# A nanobody against a Vibrionaceae N-acetyltransferase

The surface covered by this nanobody lay mostly on the helices of an N-acetyltransferase from Vibrionaceae. It combined acidic side chains with hydrophobic patches, and it extended from a region near the N terminus to the C-terminal tail.

Target sequence: MENPFNENESVICSTLNHAECTVTNHLYDGEKKLKGIKSFDCGNEIINRFVKSNLKSKGKSSTSSVTVLLDELDENKLVGFYTASSHLLNRENYSVTGLFGKGPKNVSVVKLDMLGVDLSYQKQGFGEELVALAMERTAVLAKFISCSGLYLDADEGAVNFYKKLGFEALDEPESVHGTTPMFLHLDAILNAFAD

Starting nanobody: QVQLVESGGGLVQAGGSLRLSCTASGYTFGIPRMAWYRQAPGKERELVAAILQLGLAFYADSVKGRFTISRDNTKNTVSLQMDSLKPEDTAVYYCNARRIYLRTGETEDFWGQGTQVTVSS

Predicted starting complex, target first:
């Protein structure tokens, strides 16, 4: 199965009636009732199993955060989600030192651990919206504590998706088994939202 | 179609305050960025303040400390509290909603009709 975020279209489609947004974002605490957890299918079996088996407990965890998109016109059906945690990168493990800017050997980042959008909601820009929310949350965090940007390990099928969102592959001699470490610097995050 | 309805403009004396309000409609989910721009006669439209979905705000240097942007996502409303107004703040103020297509770098901007703010000395 290819990347479940195969969003070749850049359009975030949107129009219903005036005033109401039917899909909303939430910090998930593991207590809110969500529809569609057992049937969630983003086209990636690892992510599907995580949603079915771990999403609720991860939402209660202090070691990561969970953001969900919910369709409020369909009983809070789970549209998509991401999980994120604080993370520390050793810049000496990577050849691309310019991407981190100046600073100490250990680089504080937000790690986007997992992201999924249900197949029935794909190709509508929700994957991109989830990344945009992760980017904004990273920028908000950076106002309060040292944080250089947003980091992730992309599956081979997802690398192009993240490149189009402005992430750059870290220049490693060999990635581990089908993943590519990718980074988006705080300056690039802020520039994405600027004029 | 996203539509923006502005209110709150008017005439005020220097040192006074105004609060602008703008409500966005026609979205299926949240608007990534909302902003206020202004345009004085003979000048280019300029950013005054912007605010993202989670409350991260940006201000033009000329208004920092005097203006406060805020956002209510449940109503898709953005407001601009303008304090300590000066004659140079006189302009037409435009509400902006921006959808950003990160994959291409393209933006889709929606604009209100504008509301006049006049600050008399």
């Amino acid at each position: 199965m290819e990347n479940p975020f195969n969003e070749n279209e850049s359009v975030i489609c949107s129009t219903l009636n005036h005033a109401e947004c039917t899909v909303t974002n939430h910090l998930y605490d593991g207590e809110k009732k969500l529809k569609g957890i057992k049937s969630f299918d983003c086209g990636n079996e690892i992510i599907n199993r995580f949603v079915k088996s771990n999403l609720k407990s991860k939402g209660k965890s202090s070691t990561s955060s969970v953001t969900v998109l919910l369709d409020e016109l369909d009983e809070n059906k789970l549209v998509g989600f991401y999980t994120a945690s604080s993370h520390l990168l050793n810049r000496e493990n990577y050849s691309v030192t310019g991407l981190f800017g100046k600073g100490p050997k250990n680089v504080s980042v937000v790690k986007l651990d997992m992201l999924g959008v249900d197949l029935s909601y794909q190709k509508q820009g929700f994957g991109e919206e989830l990344v945009a929310l992760a980017m904004e949350r990273t920028a908000v965090l950076a106002k309060f504590i040292s944080c250089s940007g947003l980091y992730l390990d992309a599956d081979e099928g997802a690398v192009n998706f993240y490149k189009k969102l402005g992430f750059e592959a870290l220049d490693e001699p060999e990635s581990v088994h089908g993943t590519t470490p990718m980074f988006l610097h705080l300056d690039a995050i802020l520039n994405a939202f600027a004029d | 179609q996203v539509q923006l309805v502005e209110s709150g403009g008017g005439l005020v004396q220097a040192g006074g305050s105004l609060r602008l309000s703008c409500t966005a409609s026609g979205y299926t989910f949240g608007i990534p960025r909302m902003a206020w721009y202004r345009q004085a006669p003979g000048k280019e439209r300029e950013l005054v303040a912007a605010i993202l979905q989670l409350g991260l705000a940006f201000y033009a240097d000329s208004v920092k400390g005097r203006f406060t942007i805020s956002r209510d996502n449940t109503k898709n409303t953005v407001s601009l509290q303008m304090d300590s107004l000066k004659p140079e703040d006189t302009a037409v103020y435009y509400c902006n909603a921006r959808r950003i297509y990160l994959r291409t770098g393209e933006t889709e901007d929606f604009w209100g009709q504008g509301t006049q703010v006049t600050v008399s000395s």

Every complex described here was modelled, so structures and outcomes alike are predictions rather than measurements. Numbering runs sequentially along each chain and follows no antibody scheme. Each mutant was built on, and compared with, the best design so far, called the incumbent. Mutations are always in the nanobody.

## CDR2 and CDR3 on the helical face

The first mutant changed glycine 55 to leucine in CDR2, where the glycine backbone had hydrogen-bonded to the target's Glu136. Predicted binding fell steeply, and no reliable binding arrangement emerged. Glycine allows turn geometries that other residues resist, so leucine may have distorted the loop or crowded the helix.

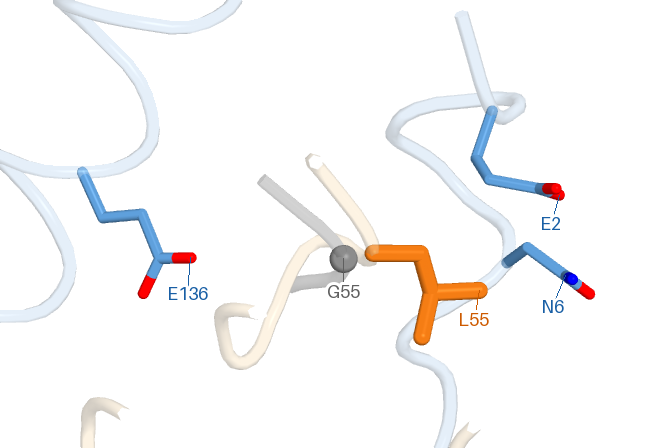
Glycine 55 to leucine near target Glu2, Asn6 and Glu136, with the old side chain gray, the new one orange and target residues blue. Only one of the repeated predictions is pictured each time, with dashes for its possible hydrogen bonds; the description keeps to bonds found in a majority of the models.

The next mutant combined phenylalanine 58 to tyrosine in CDR2 with arginine 98 to threonine in CDR3. Phe58 had rested against the target's Leu190, and Arg98 had formed a salt bridge with its Asp195. As a result of the pair, computed affinity decreased sharply, and the nanobody's placement became uncertain. Either a hydroxyl at a hydrophobic contact or the lost charge could have been responsible.

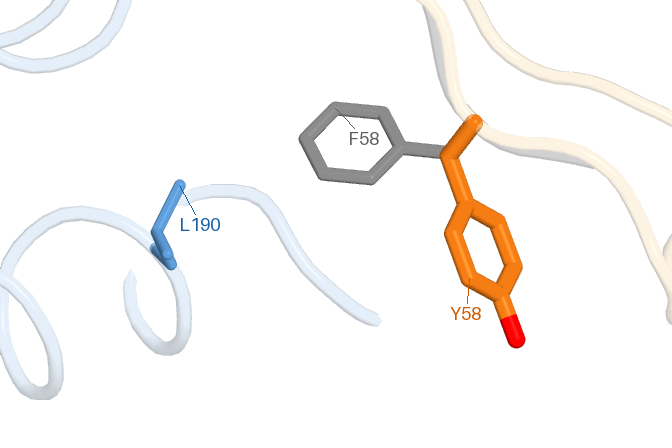
Phenylalanine 58 to tyrosine beside target Leu190, with the mutant laid onto the earlier design's pose.

Glutamine 53 to glycine removed a CDR2 side chain that had hydrogen-bonded to the target's Glu129, at a position whose backbone bonded to Glu136. I would call this a heavy loser for predicted binding. The model offered no dependable complex, perhaps because glycine left a gap and loosened the loop.

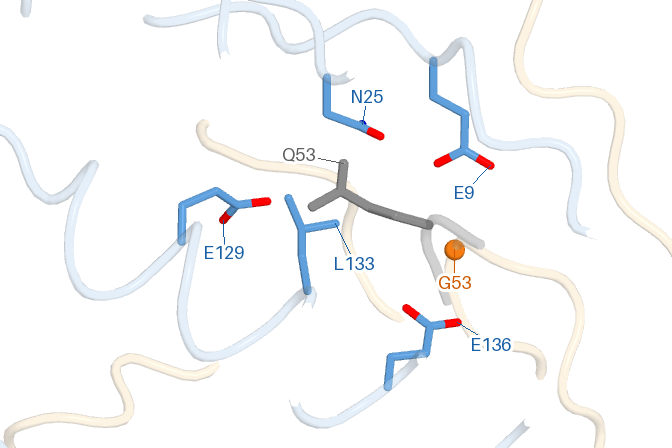
Glutamine 53 to glycine near target Glu129, Leu133 and Glu136.

Glycine 55 to threonine came together with phenylalanine 58 to proline, altering the residues that had met the target's Glu136 and Leu190, respectively. The computed verdict was strongly detrimental, with no well-defined pose. Branched threonine and rigid proline both restrict the backbone, and either might have reshaped CDR2.

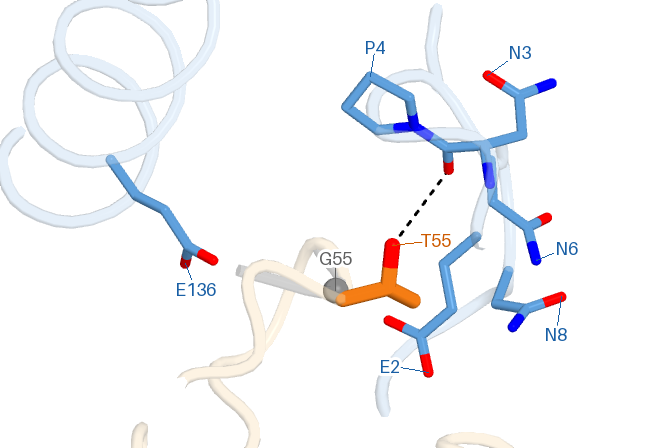
Glycine 55 to threonine near target Glu136 and N-terminal residues including Pro4 and Asn6.

Leucine 52 to isoleucine in CDR2 was paired with leucine 102 to alanine in CDR3. Leu52 had touched the target's Glu136 and Phe193, while Leu102 had lain against Glu128, Ala132 and Met135, its backbone bonded to Glu128. Together they pushed predicted binding far downward, leaving no trustworthy complex. Altered branching and lost hydrophobic bulk were both plausible causes.

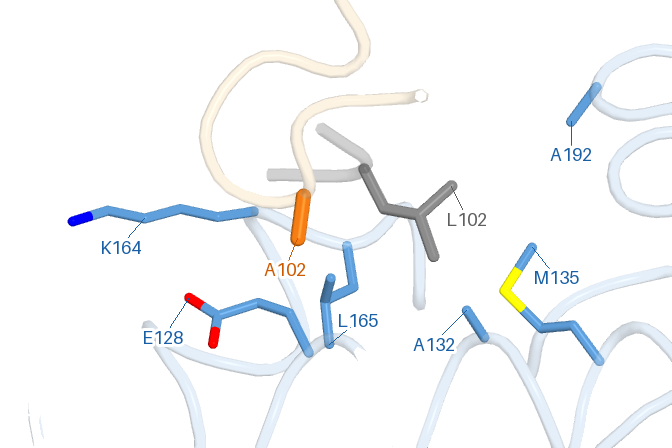
Leucine 102 to alanine near target Glu128, Ala132 and Met135.

## CDR1 and its neighbouring loops along the acidic helix

Proline 32 to arginine changed a CDR1 residue that had made no lasting contact with the target. This mutant was predicted to bind far better than the incumbent and replaced it. Arg32 formed salt bridges with the target's Glu128 and Glu129 and lay against Ala132 and Phe193, although the nanobody's Arg103 lost its backbone bond to Glu128. Arginine probably suited the site because its long stem covered hydrophobic surface while its charged tip reached two carboxylates.

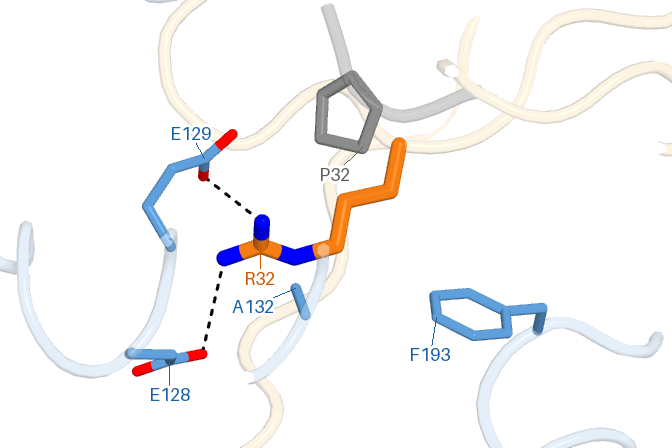
Proline 32 to arginine among target Glu128, Glu129, Ala132 and Phe193.

With Arg32 carried forward, leucine 52 to glutamine was combined with glutamine 53 to tyrosine. The old residues had met the target's Glu136 and Phe193, and its Glu129 and Glu136, respectively. Modelled binding went steeply down, and no convincing arrangement was found. Polarity beside Phe193 or a bulky ring at position 53 might explain this.

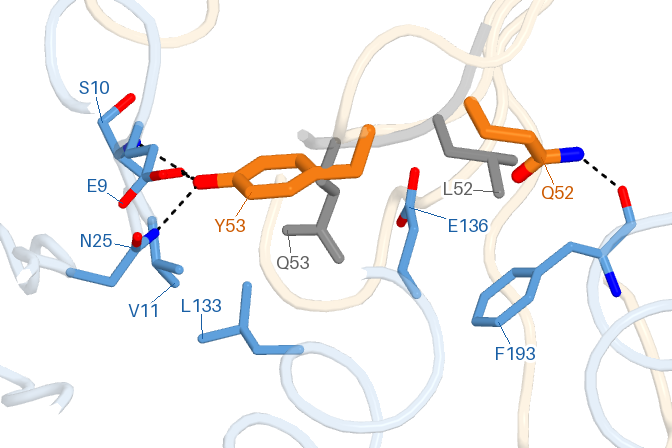
Leucine 52 to glutamine and glutamine 53 to tyrosine near target Leu133, Glu136 and Phe193.

Leucine 54 to tryptophan enlarged a CDR2 residue that had touched the target's Glu7, Leu133, Glu136 and Arg137. Predicted affinity decreased greatly. Trp54 kept Leu133 and Glu136, including the backbone bond to the latter, and reached Glu9, but it lost Glu7 and Arg137. The nanobody's Leu56 also lost its backbone bond to Glu136, suggesting that the large ring had unseated the loop.

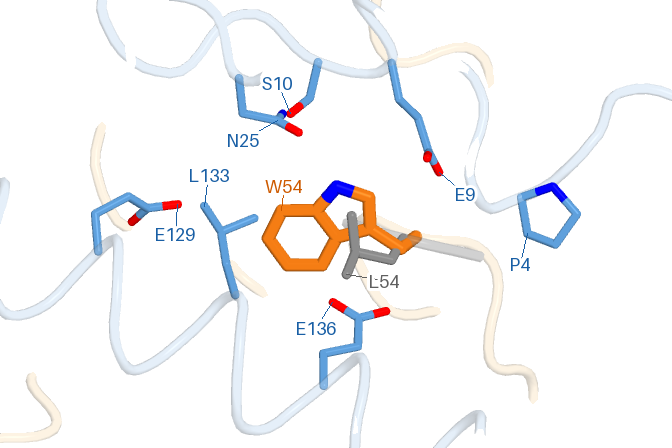
Leucine 54 to tryptophan near target Glu9, Leu133 and Glu136.

Arginine 32 to leucine and leucine 102 to glutamine altered the salt bridges to the target's Glu128 and Glu129 and the contact with its Ala132 and Met135. I would rate the pair a major loser for predicted binding. No credible pose remained, and the lost charge could not be separated from the added polarity beside Met135.

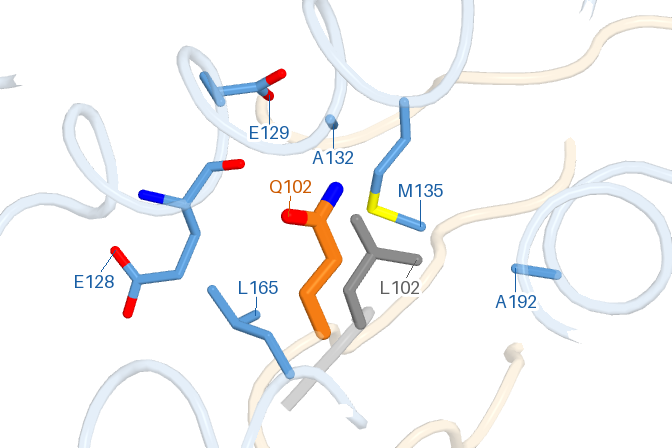
Leucine 102 to glutamine near target Glu128, Ala132 and Met135.

## The two ends of the footprint

Phenylalanine 29 to valine shortened a CDR1 side chain that had touched the target's Ile12, Cys13, Gly125 and Phe126. The modelled verdict was detrimental. Val29 retained only Cys13, apparently being too short to span the gap between the N-terminal region and the helix.

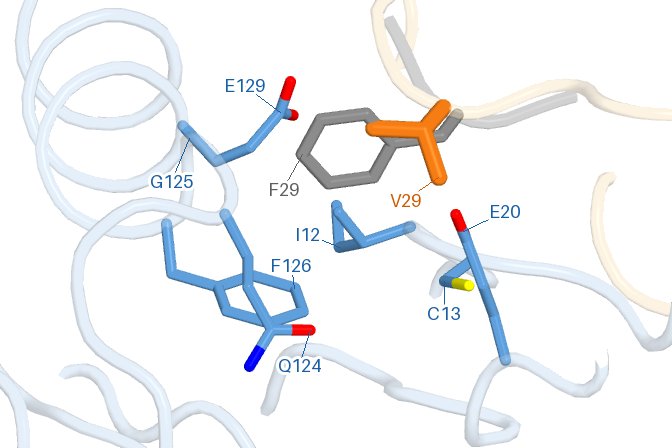
Phenylalanine 29 to valine near target Ile12, Cys13, Gly125 and Phe126.

At the other end, arginine 98 to methionine replaced a residue that had paired with the target's Asp195 and hydrogen-bonded to the backbone of Ala194. This pushed predicted binding downward. Met98 found no stable partner, the nanobody's Arg33 and Tyr37 both lost Asp195, and its Gln53 lost the bond to Glu129. The positive charge had probably held the target's tail where several residues could engage it.

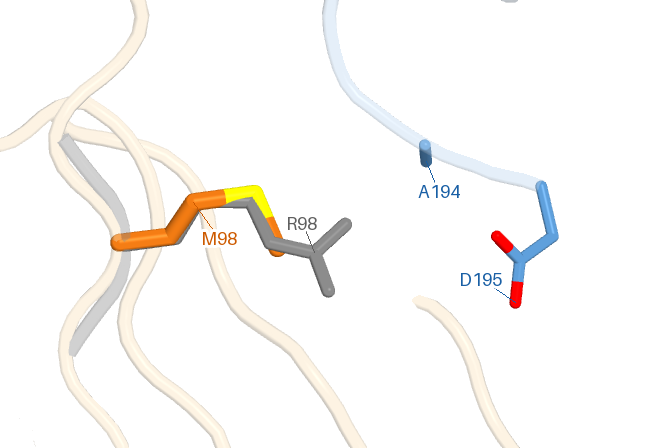
Arginine 98 to methionine beside target Ala194 and Asp195.

## CDR1 and CDR2 around Glu129

Phenylalanine 29 to tryptophan was joined by glutamine 53 to asparagine. Phe29 had spanned the target's Ile12, Cys13, Gly125 and Phe126, and Gln53 had bonded to Glu129 and Glu136. The mutant was predicted to be a worse binder than the incumbent. Trp29 lost Phe126, and Asn53 kept only the backbone bond to Glu136. Elsewhere in the nanobody, Arg103 gained a salt bridge with Glu128, but Leu54 lost Leu133 and Leu56 lost its backbone bond to Glu136. Either size change could have disturbed the fit.

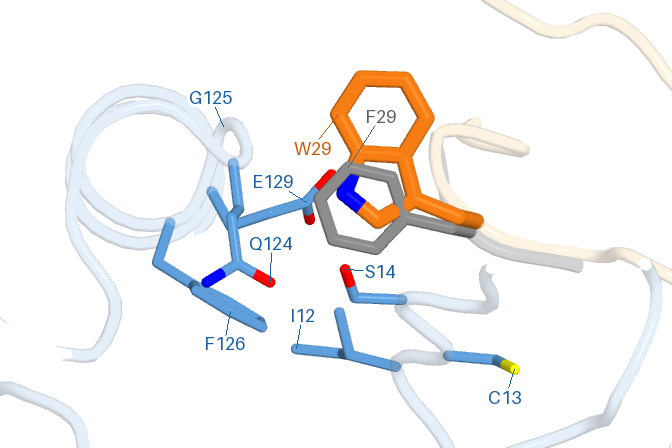
Phenylalanine 29 to tryptophan near target Ile12, Cys13, Gly125 and Phe126.

Arginine 32 to tyrosine put a neutral ring in place of the residue bridging the target's Glu128 and Glu129. Predicted binding dropped a long way. Tyr32 held no consistent contact and the nanobody shifted, its Phe29 gaining the target's Gln124 and its framework Asn73 losing Ser10. Since proline had also failed to engage here, the site seemed to reward positive charge and flexible reach.

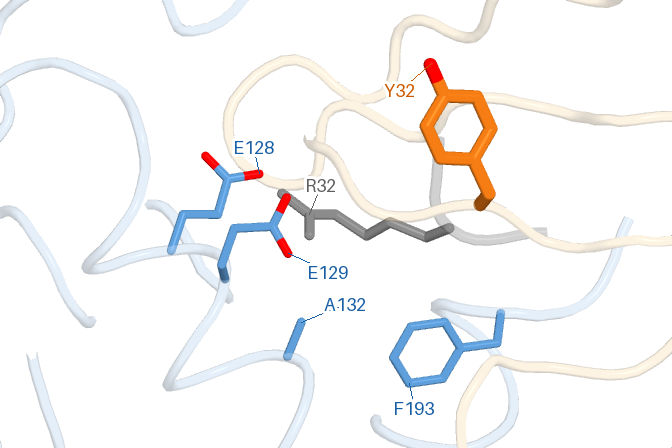
Arginine 32 to tyrosine near target Glu128, Glu129, Ala132 and Phe193.

Glycine 30 to phenylalanine in CDR1 came with glutamine 53 to glutamate. Gly30 had only grazed the target's Ile12, whereas Gln53 had bonded to Glu129 and Glu136. Computed affinity increased, and this mutant became the incumbent.

Phe30 lay against the target's Gly125, Glu128 and Glu129. Glu53 hydrogen-bonded to Ser14, touched Leu133 and kept the backbone bond to Glu136, though it sat near the like charge of Glu129. The pose shifted, so that nanobody Gly26 and Thr28 made backbone bonds to the target's Asn17 and Tyr27 met His18, while Phe29 left Ile12 and Asn73 left Ser10. The added packing and strand contacts may have outweighed the repulsion, but neither mutation could be credited alone.

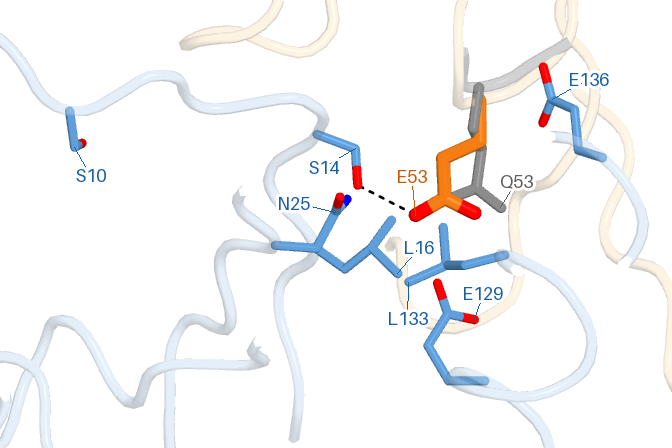
Glutamine 53 to glutamate near target Ser14, Glu129, Leu133 and Glu136.

On that background, leucine 54 to tyrosine changed the residue lying against the target's Leu133, Glu136 and Arg137. I would judge it a severe loser for predicted binding. Tyr54 gained a hydrogen bond to Glu129 but lost Arg137, while nanobody Glu53 lost Leu133 and Phe29 gained Gln124. As with tryptophan, an aromatic ring seemed to fit poorly, and the new bond did not compensate.

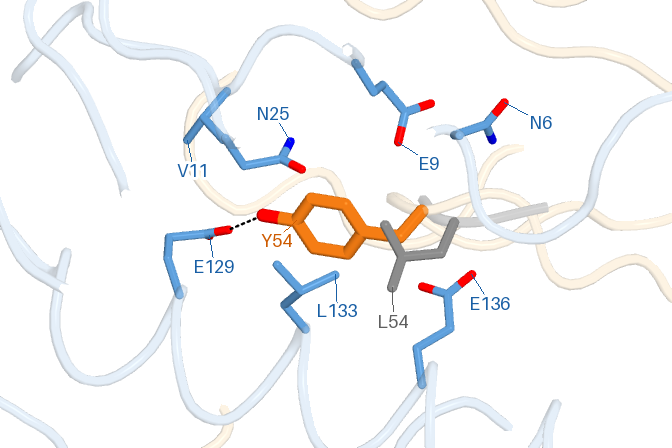
Leucine 54 to tyrosine near target Glu129, Leu133 and Glu136.

## The whole interface

The best design carried proline 32 to arginine, glycine 30 to phenylalanine and glutamine 53 to glutamate. It had a confidently modelled interface and was predicted to bind far better than the starting nanobody.

Final nanobody: QVQLVESGGGLVQAGGSLRLSCTASGYTFFIRRMAWYRQAPGKERELVAAILELGLAFYADSVKGRFTISRDNTKNTVSLQMDSLKPEDTAVYYCNARRIYLRTGETEDFWGQGTQVTVSS

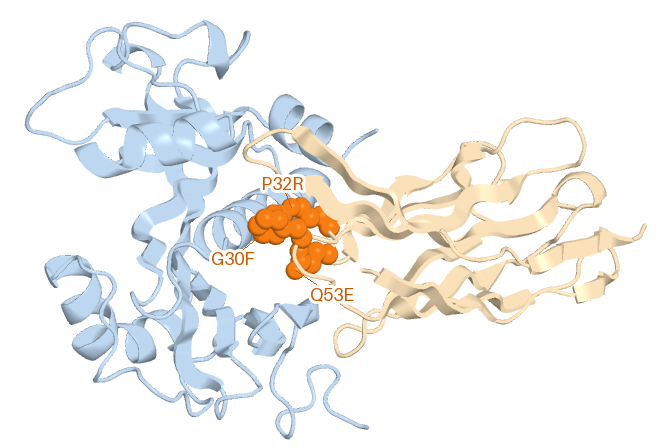
The final complex, with the target pale blue, the nanobody pale orange and side chains that differ from the start as orange spheres.

The predictions favored positive charge opposite the target's acidic groups, with nanobody Arg32 facing Glu128 and Glu129, and Arg98 joining Arg33 at Asp195. They favored phenylalanine at 29 beside the target's Phe126 and, as a pair, Phe30 and Glu53. Along the helix, they favored a compact leucine at 54 and glycine at 55, with the CDR2 backbone bonded to the target's Glu136. Nanobody Leu52, Phe58 and Leu102 seemed worth keeping, although they were changed only in combinations. The changes to avoid, on these predictions, were removing the charge at 32 or 98, shrinking 29, stripping the side chain from 53, adding one at 55, and placing an aromatic ring at 54.